Student: The target is Coil containing protein, from unclassified Caudoviricetes: MFIYTVVLEDWSFGELNDAAKYAEFDNPEEAFALHDEIDGVMESNGTGDHLFEGKLYDSVDVKVSRKK

The starting antibody Fv, numbered sequentially along each chain, is: VH: QVQLKESGPGLVAPSQSLSITCTVSGFSLTHAHMNWVRQPPEKGLEWLGMITNNGIKRYNSALKSRLSITKDNSKSQVFLKMNSLQTDDTARYYCAMALRNDVLDYWGQGTLVTVSA VL: NIMMTQSPSSLAVSAGEKVTMSCKSSQSLLDELFDVILLAWYQQKPGQSPKLLIYWADERESGVPDRFTGSGSGTDFTLTINSVQTEDLAVYYCHQSLGKWTFGGGTKLEIK

Predicted structure:
């Protein structure tokens, strides 16, 4: 079975520099809804960044992984 | 259902540029990573690059100087441009969609591009 | 870049026989954040686009017959077909998505 993780990403020079799990869902629609909300915040805040736990992230994704 | 369709020029002269359009239906480009893969006749698959859901681009290092991948989310189209074509760039060019953990879940039928002197 | 080496480059077997093919990566394909192995297998039948068979090294994609089994970890991976059918005539490619994406060179399976 699948887990759908909303992941914050930091891209530097076209390479993925860091990634952090933001939230996990059993339901992909909930994960994409949160993804869209965060993406909208990034677009609206003028810098394109999202602050999380003291670090800036410039991209958001939904990753699928194995449910344990 | 997700469908991908490539549209390209067919025949291109050496030193010219290639432009291919991938039209996507059944899924949003803001939720998927779109990839380009080519296959020369009688040879294996070569990944060219990708554009992420957020518009970040990655390219095959050997080809990076000649490649440009862009998209238009509102038209559900992904574009490949490749400059300075040579005869060994003759291949079938595929677009492919990654939905889960960076696997290519859906593939187009591919479009043949022949580079002929 | 992560190199992907497949062997053998080709083989021919009779229908009903067991087939095993190898894929080796130049480094581990484990994504430690998500605890999945970023190794996939694709089947390409003559004249067709590639089709996903196996993801995360050992998970079958929906609609893939259970005669196809992926296995392995670390850098050594295997695709097994436990009773080859005539429709399994194809080239099989392994693929990694941990780094910049790469395919193996392919294994061509022919049916005698």
């Amino acid at each position: 079975m699948f887990i759908y993780t909303v992941v914050l990403e930091d891209w530097s020079f076209g390479e993925l520099n860091d990634a952090a799990k933001y939230a996990e869902f059993d339901n992909p629609e909930e994960a994409f809804a949160l993804h869209d909300e965060i993406d909208g915040v990034m677009e609206s805040n003028g810098t394109g960044d999202h602050l999380f736990e003291g670090k800036l992230y410039d991209s958001v994704d939904v990753k699928v992984s194995r449910k344990k | 259902q997700v469908q991908l369709k490539e549209s390209g020029p067919g025949l291109v002269a050496p030193s010219q540029s290639l432009s291919i359009t991938c039209t996507v239906s059944g899924f949003s480009l803001t939720h998927a990573h779109m990839n380009w893969v080519r296959q020369p006749p009688e040879k294996g698959l070569e990944w060219l690059g990708m554009i992420t859901n957020n518009g970040i681009k990655r390219y095959n290092s050997a080809l990076k100087s000649r490649l440009s991948i862009t998209k238009d989310n509102s038209k559900s189209q992904v574009f490949l441009k490749m400059n300075s074509l040579q005869t060994d760039d003759t291949a079938r060019y595929y677009c492919a969609m990654a939905l889960r953990n960076d696997v290519l879940d859906y593939w187009g039928q591919g479009t043949l591009v022949t580079v002929s002197a | 870049n992560i190199m992907m080496t497949q062997s053998p480059s080709s083989l021919a077997v009779s229908a009903g026989e067991k087939v095993t093919m190898s894929c080796k990566s130049s480094q581990s394909l484990l994504d430690e954040l998500f605890d999945v192995i970023l190794l996939a297998w694709y089947q390409q039948k003559p004249g067709q686009s590639p089709k996903l068979l196996i993801y995360w090294a050992d998970e079958r994609e929906s609609g893939v017959p259970d005669r196809f089994t992926g296995s392995g970890s670390g850098t050594d991976f295997t695709l097994t077909i436990n009773s080859v059918q005539t429709e399994d005539l194809a080239v099989y490619y392994c693929h990694q998505s941990l780094g910049k994406w790469t395919f193996g060179g392919g294994t061509k399976l022919e049916i005698k």

Tutor: All structures and outcomes here are model predictions, untested by experiment.

Student: Is binding lower or higher after VH N101L?

Tutor: Lower, the prediction says. In CDR-H3, asparagine only grazes target K63 and V64. Leucine packs against target K63 and S65, but VL V36 loses its hold on that serine, so the new contact may simply displace an old one. The start remains the parent.

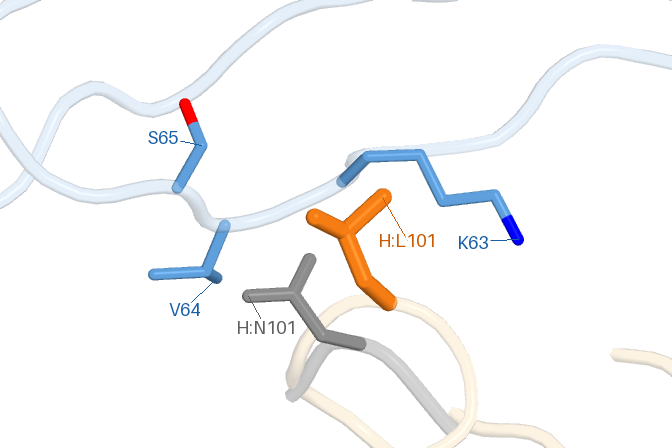
VH N101L beside target K63, V64 and S65, with the old side chain gray, the new one orange and target residues blue. Only one of the repeated predictions is pictured each time, with dashes for its possible hydrogen bonds; the text follows the consensus of the predictions, so the two can differ.

Student: Is the design with VL D35I and E59L predicted to bind better?

Tutor: No, worse. Neither residue at VL 35 makes steady contact. In CDR-L2, E59 forms a salt bridge with target R66, which uncharged leucine hardly reaches. Contacts from VH N54 and VL Y55 also go. The lost charge pair is a plausible cause, though the substitutions aren't separated.

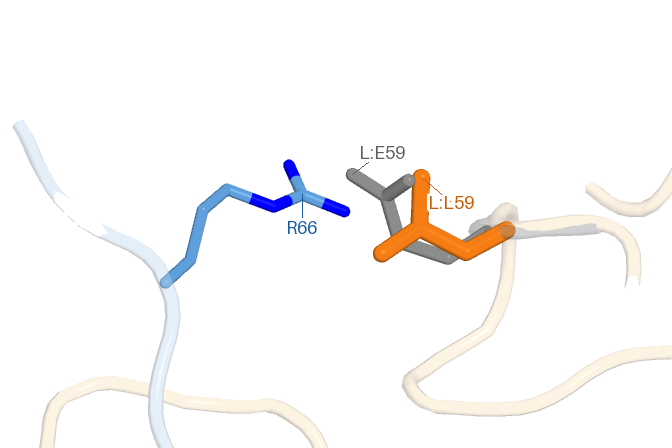
VL E59L beside target R66.

Student: Can VH N101E with VL D58S out-bind the parent?

Tutor: No, it is predicted to fall far short. VL D58 pairs with target R66, and serine lacks the charge to do so, while VH 101 changes from neutral to acidic. No reliable binding arrangement emerges, so either substitution could be responsible.

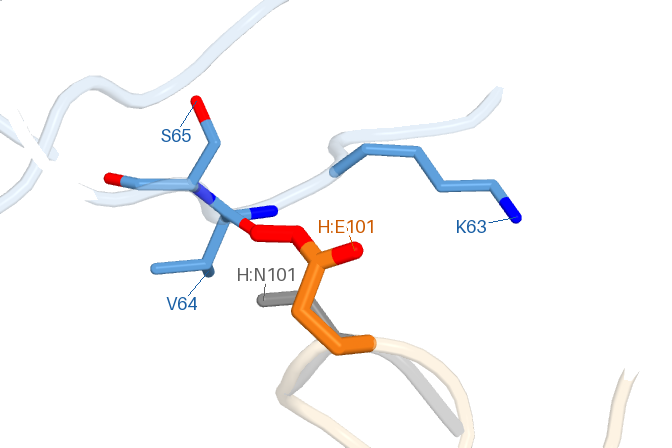
VH N101E beside target K63, V64 and S65.

Student: How do VH I56R and VL W56Q affect recognition?

Tutor: Predicted recognition suffers greatly. In the parent, VH I56 rests on target W11, and VL W56 covers target F2, V64, S65 and R66. Making both polar may strip two hydrophobic patches, but the resulting complex is too uncertain to show new contacts.

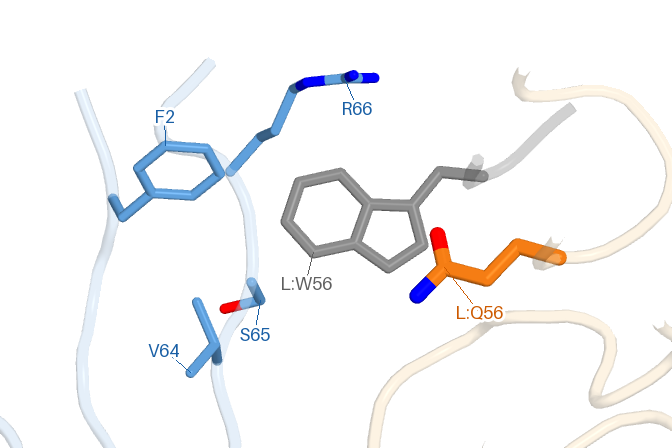
VL W56Q beside target F2, V64, S65 and R66.

Student: Does VL D35E help or hurt?

Tutor: Neither, as modelled. This CDR-L1 side chain lengthens and keeps its charge, with no lasting target contact before or after. The parent stays.

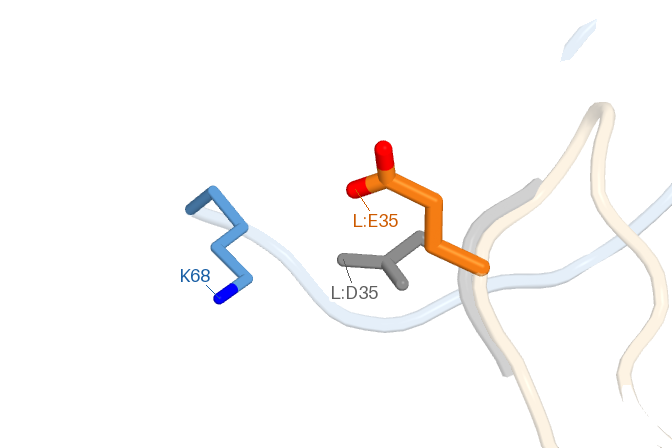
VL D35E beside target K68.

Student: Tell me plainly whether VH I56L with K57H helps or harms binding.

Tutor: Neither, really, by prediction. In CDR-H2, leucine packs on target W11 as isoleucine does, and VH T52 joins in. Lysine brushes target G14, and histidine brushes both G14 and W11. Preserved hydrophobic contact probably explains the tie, and neither substitution is kept.

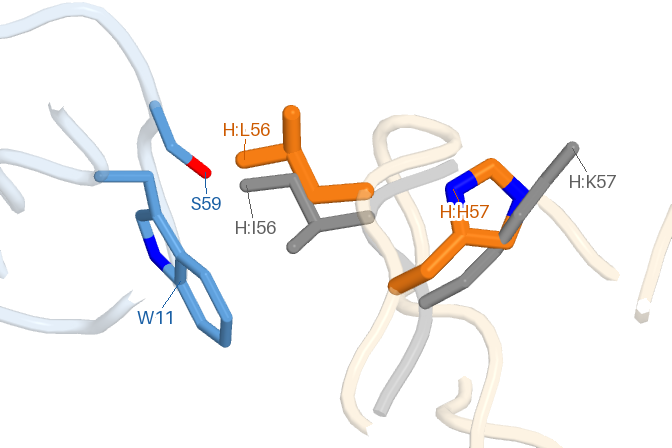
VH I56L and K57H beside target W11 and S59.

Student: Is binding lower or higher after VH N54Y and VL F34Q?

Tutor: Predicted binding is much lower. VH N54 hydrogen-bonds to target D39, S59 and the V60 backbone. VL F34 lies across target T5, V7, K21, K63 and S65. Tyrosine may crowd the first site, and glutamine may cover the second poorly, but without a dependable structure neither can be singled out.

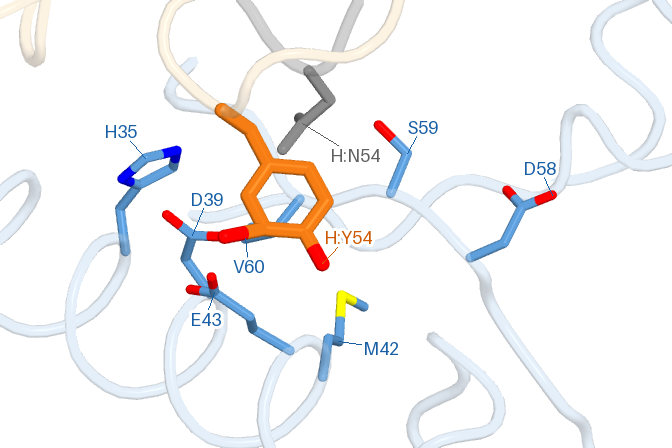
VH N54Y beside target H35, D39, S59, V60 and neighbors.

Student: Is the design with VH L99Y and VL V36E the better binder?

Tutor: Yes, predicted better, and it becomes the parent. VH L99 has no steady contact, while tyrosine lightly touches target F32 and V62. Glutamate at VL 36 keeps valine's packing on target S65 and adds a salt bridge and a backbone hydrogen bond to target R66, though VL Y55 and E59 lose some packing. Another acid for that arginine looks favorable, but the tyrosine may share the credit.

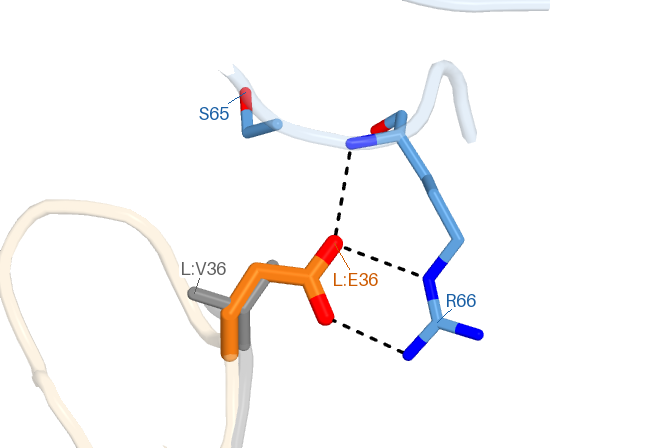
VL V36E beside target S65 and R66.

Student: Can VL W56E out-bind this parent?

Tutor: No, it falls far short in the prediction. Glutamate gains a salt bridge to target R66 but gives up tryptophan's packing on target F2 and V64 through R66. VL E36 picks up contacts, while VH H31, VH R58 and VL L33 each lose one. Charge apparently cannot replace the broad ring here.

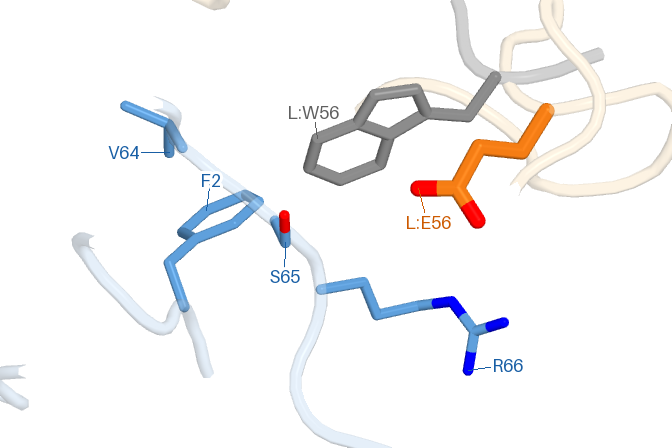
VL W56E beside target F2, V64, S65 and R66.

Student: What happens to recognition with VL E36W and W56E together?

Tutor: Modelled recognition suffers badly. Tryptophan at VL 36 packs on target K63, V64 and S65 but forfeits glutamate's bonds to target R66. Glutamate at VL 56 only skims the strand the original ring covers, and VL D58 loses its salt bridge too. Ring and acid do not seem interchangeable, and the parent stays.

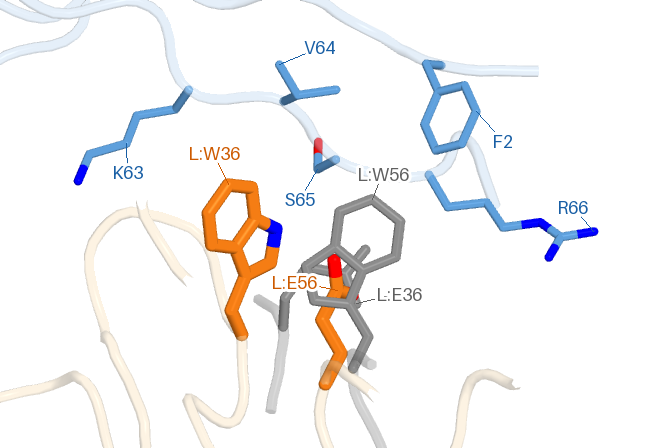
VL E36W and W56E beside target F2 and K63 through R66.

Student: Does VH N53W with VL L33D help or hurt?

Tutor: It is predicted to hurt greatly. Tryptophan packs on target H35, D39 and V60 and keeps the hydrogen bond to the V60 backbone, but loses asparagine's bond to H35. Nearby VH N54 and R58 lose hydrogen bonds too. Aspartate at VL 33 keeps the backbone bond to target K21 but drops leucine's packing on target A19 and K21. Either crowding or lost packing could explain it.

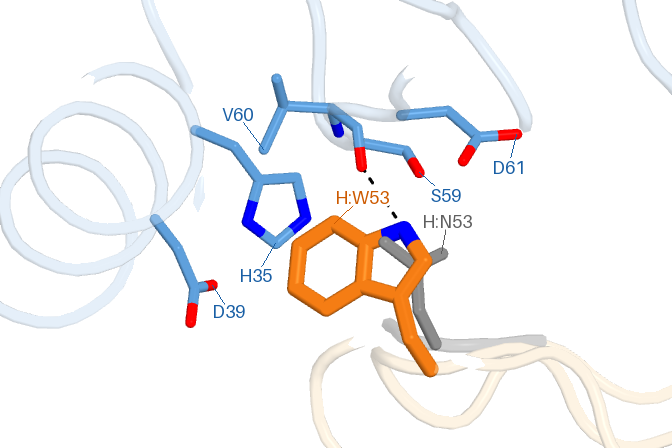
VH N53W beside target H35, D39, S59, V60 and D61.

Student: Plainly, does VH R100T help or harm binding?

Tutor: It helps in the prediction, giving a new parent. Arginine packs only on target V64. Threonine packs on target F32, V62, K63 and V64, and its backbone hydrogen-bonds to that of V64. VH Y99 also settles onto target F32. The shorter, β-branched side chain probably lets CDR-H3 lie closer along the target strand.

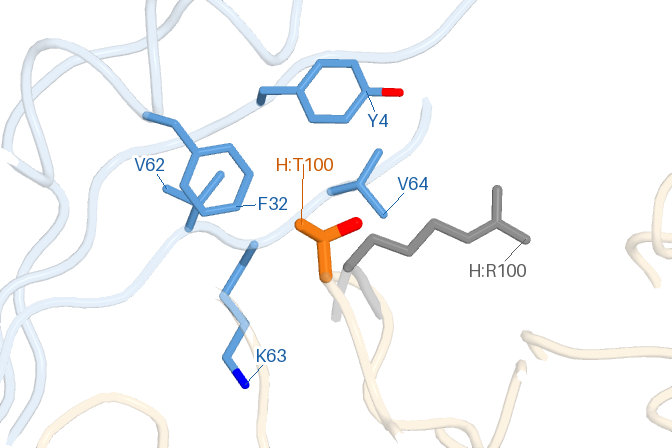
VH R100T beside target Y4, F32, V62, K63 and V64.

Student: On this parent, is binding lower or higher after VH N101L?

Tutor: Neither; predicted binding is essentially the same. Both residues now pack on target V64, and VL D35 gains a backbone hydrogen bond to target K68. Leucine's earlier cost seems to depend on its surroundings, but it helps in neither setting, so asparagine stays.

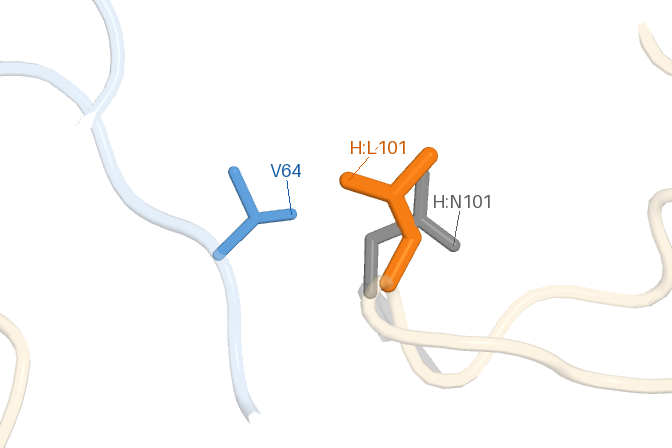
VH N101L beside target V64.

Student: Is the VH T30R design predicted to bind better?

Tutor: No, comparably, so it isn't kept. In CDR-H1, threonine scarcely meets target H35, whereas arginine forms a salt bridge with target E43. An exposed charge pair may only repay the cost of shedding water and fixing a flexible side chain.

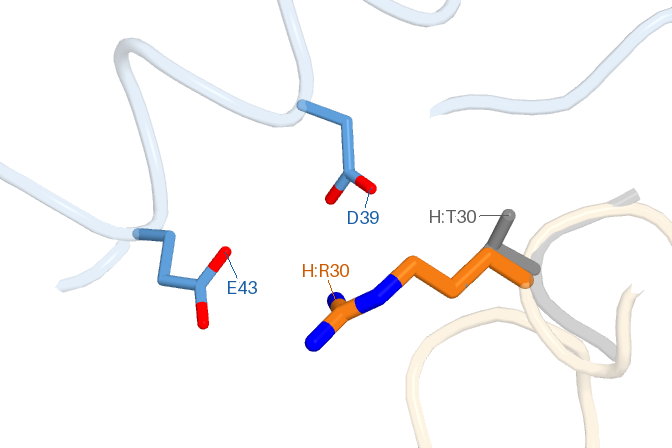
VH T30R beside target D39 and E43.

Student: Can VH N54T with R58S out-bind the parent?

Tutor: Yes, it is predicted to, and both carry forward. Threonine keeps the hydrogen bond to target S59 and packs on target V60, giving up asparagine's bonds to target D39 and the V60 backbone. Serine retains arginine's packing and backbone bond at target G14 but leaves target W11. VH D102 also ends up near the like charge of target D61. Smaller side chains may seat CDR-H2 more comfortably, though these contacts don't clearly explain the gain.

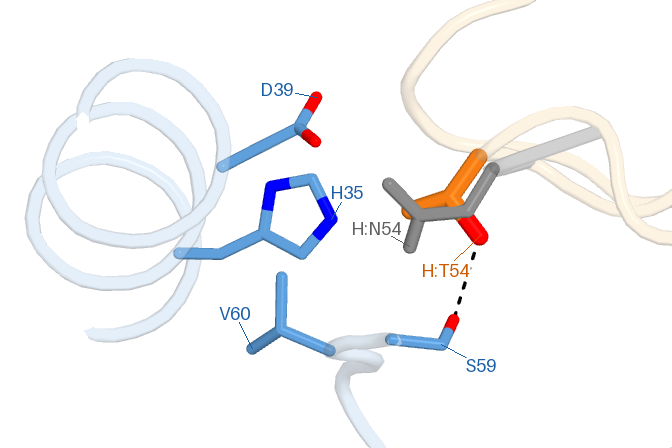
VH N54T beside target H35, D39, S59 and V60.

Student: Which design is best overall?

Tutor: That one, with a confidently modelled interface and far better predicted binding than the start. It carries VH N54T, R58S, L99Y and R100T, plus VL V36E: VH: QVQLKESGPGLVAPSQSLSITCTVSGFSLTHAHMNWVRQPPEKGLEWLGMITNTGIKSYNSALKSRLSITKDNSKSQVFLKMNSLQTDDTARYYCAMAYTNDVLDYWGQGTLVTVSA VL: NIMMTQSPSSLAVSAGEKVTMSCKSSQSLLDELFDEILLAWYQQKPGQSPKLLIYWADERESGVPDRFTGSGSGTDFTLTINSVQTEDLAVYYCHQSLGKWTFGGGTKLEIK

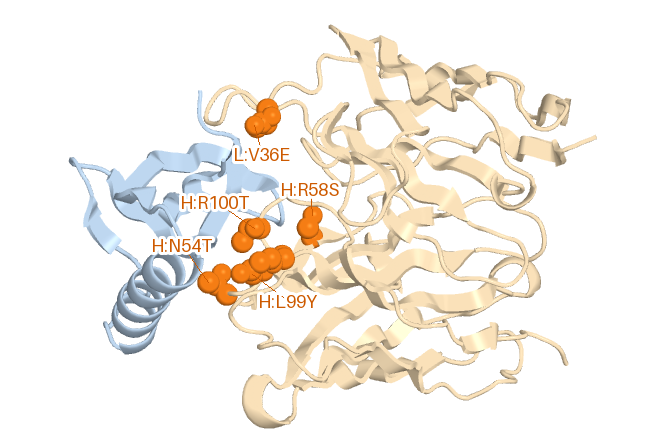
The whole final complex, with the target pale blue, the binder pale orange and side chains that differ from the start as orange spheres.

Student: What does this target want from a binder?

Tutor: The predictions favor close packing along the target strand from V60 to R66. The clearest single-substitution evidence supports a compact threonine at VH 100 and a broad aromatic at VL 56. The best design also surrounds target R66 with acids at VL 36, 58 and 59, and pairs VH D102 with target K63.

Evidence elsewhere is less direct, but favors hydrophobic side chains at VL 33 and 34 over the target's sheet, an aliphatic one at VH 56 against target W11, and tyrosine at VH 99 against target F32. Small polar residues suit VH 53, 54 and 58, while histidines at VH 31 and 33 hydrogen-bond to target D36 and D61.

The predictions argue against trading the VL 56 ring for a charge and, more tentatively, against bulky aromatics at VH 53 or 54, polar replacements at VL 33 or 34, and removing the acids around target R66. Leucine at VH 101 and an extra salt bridge from VH 30 bring no predicted benefit.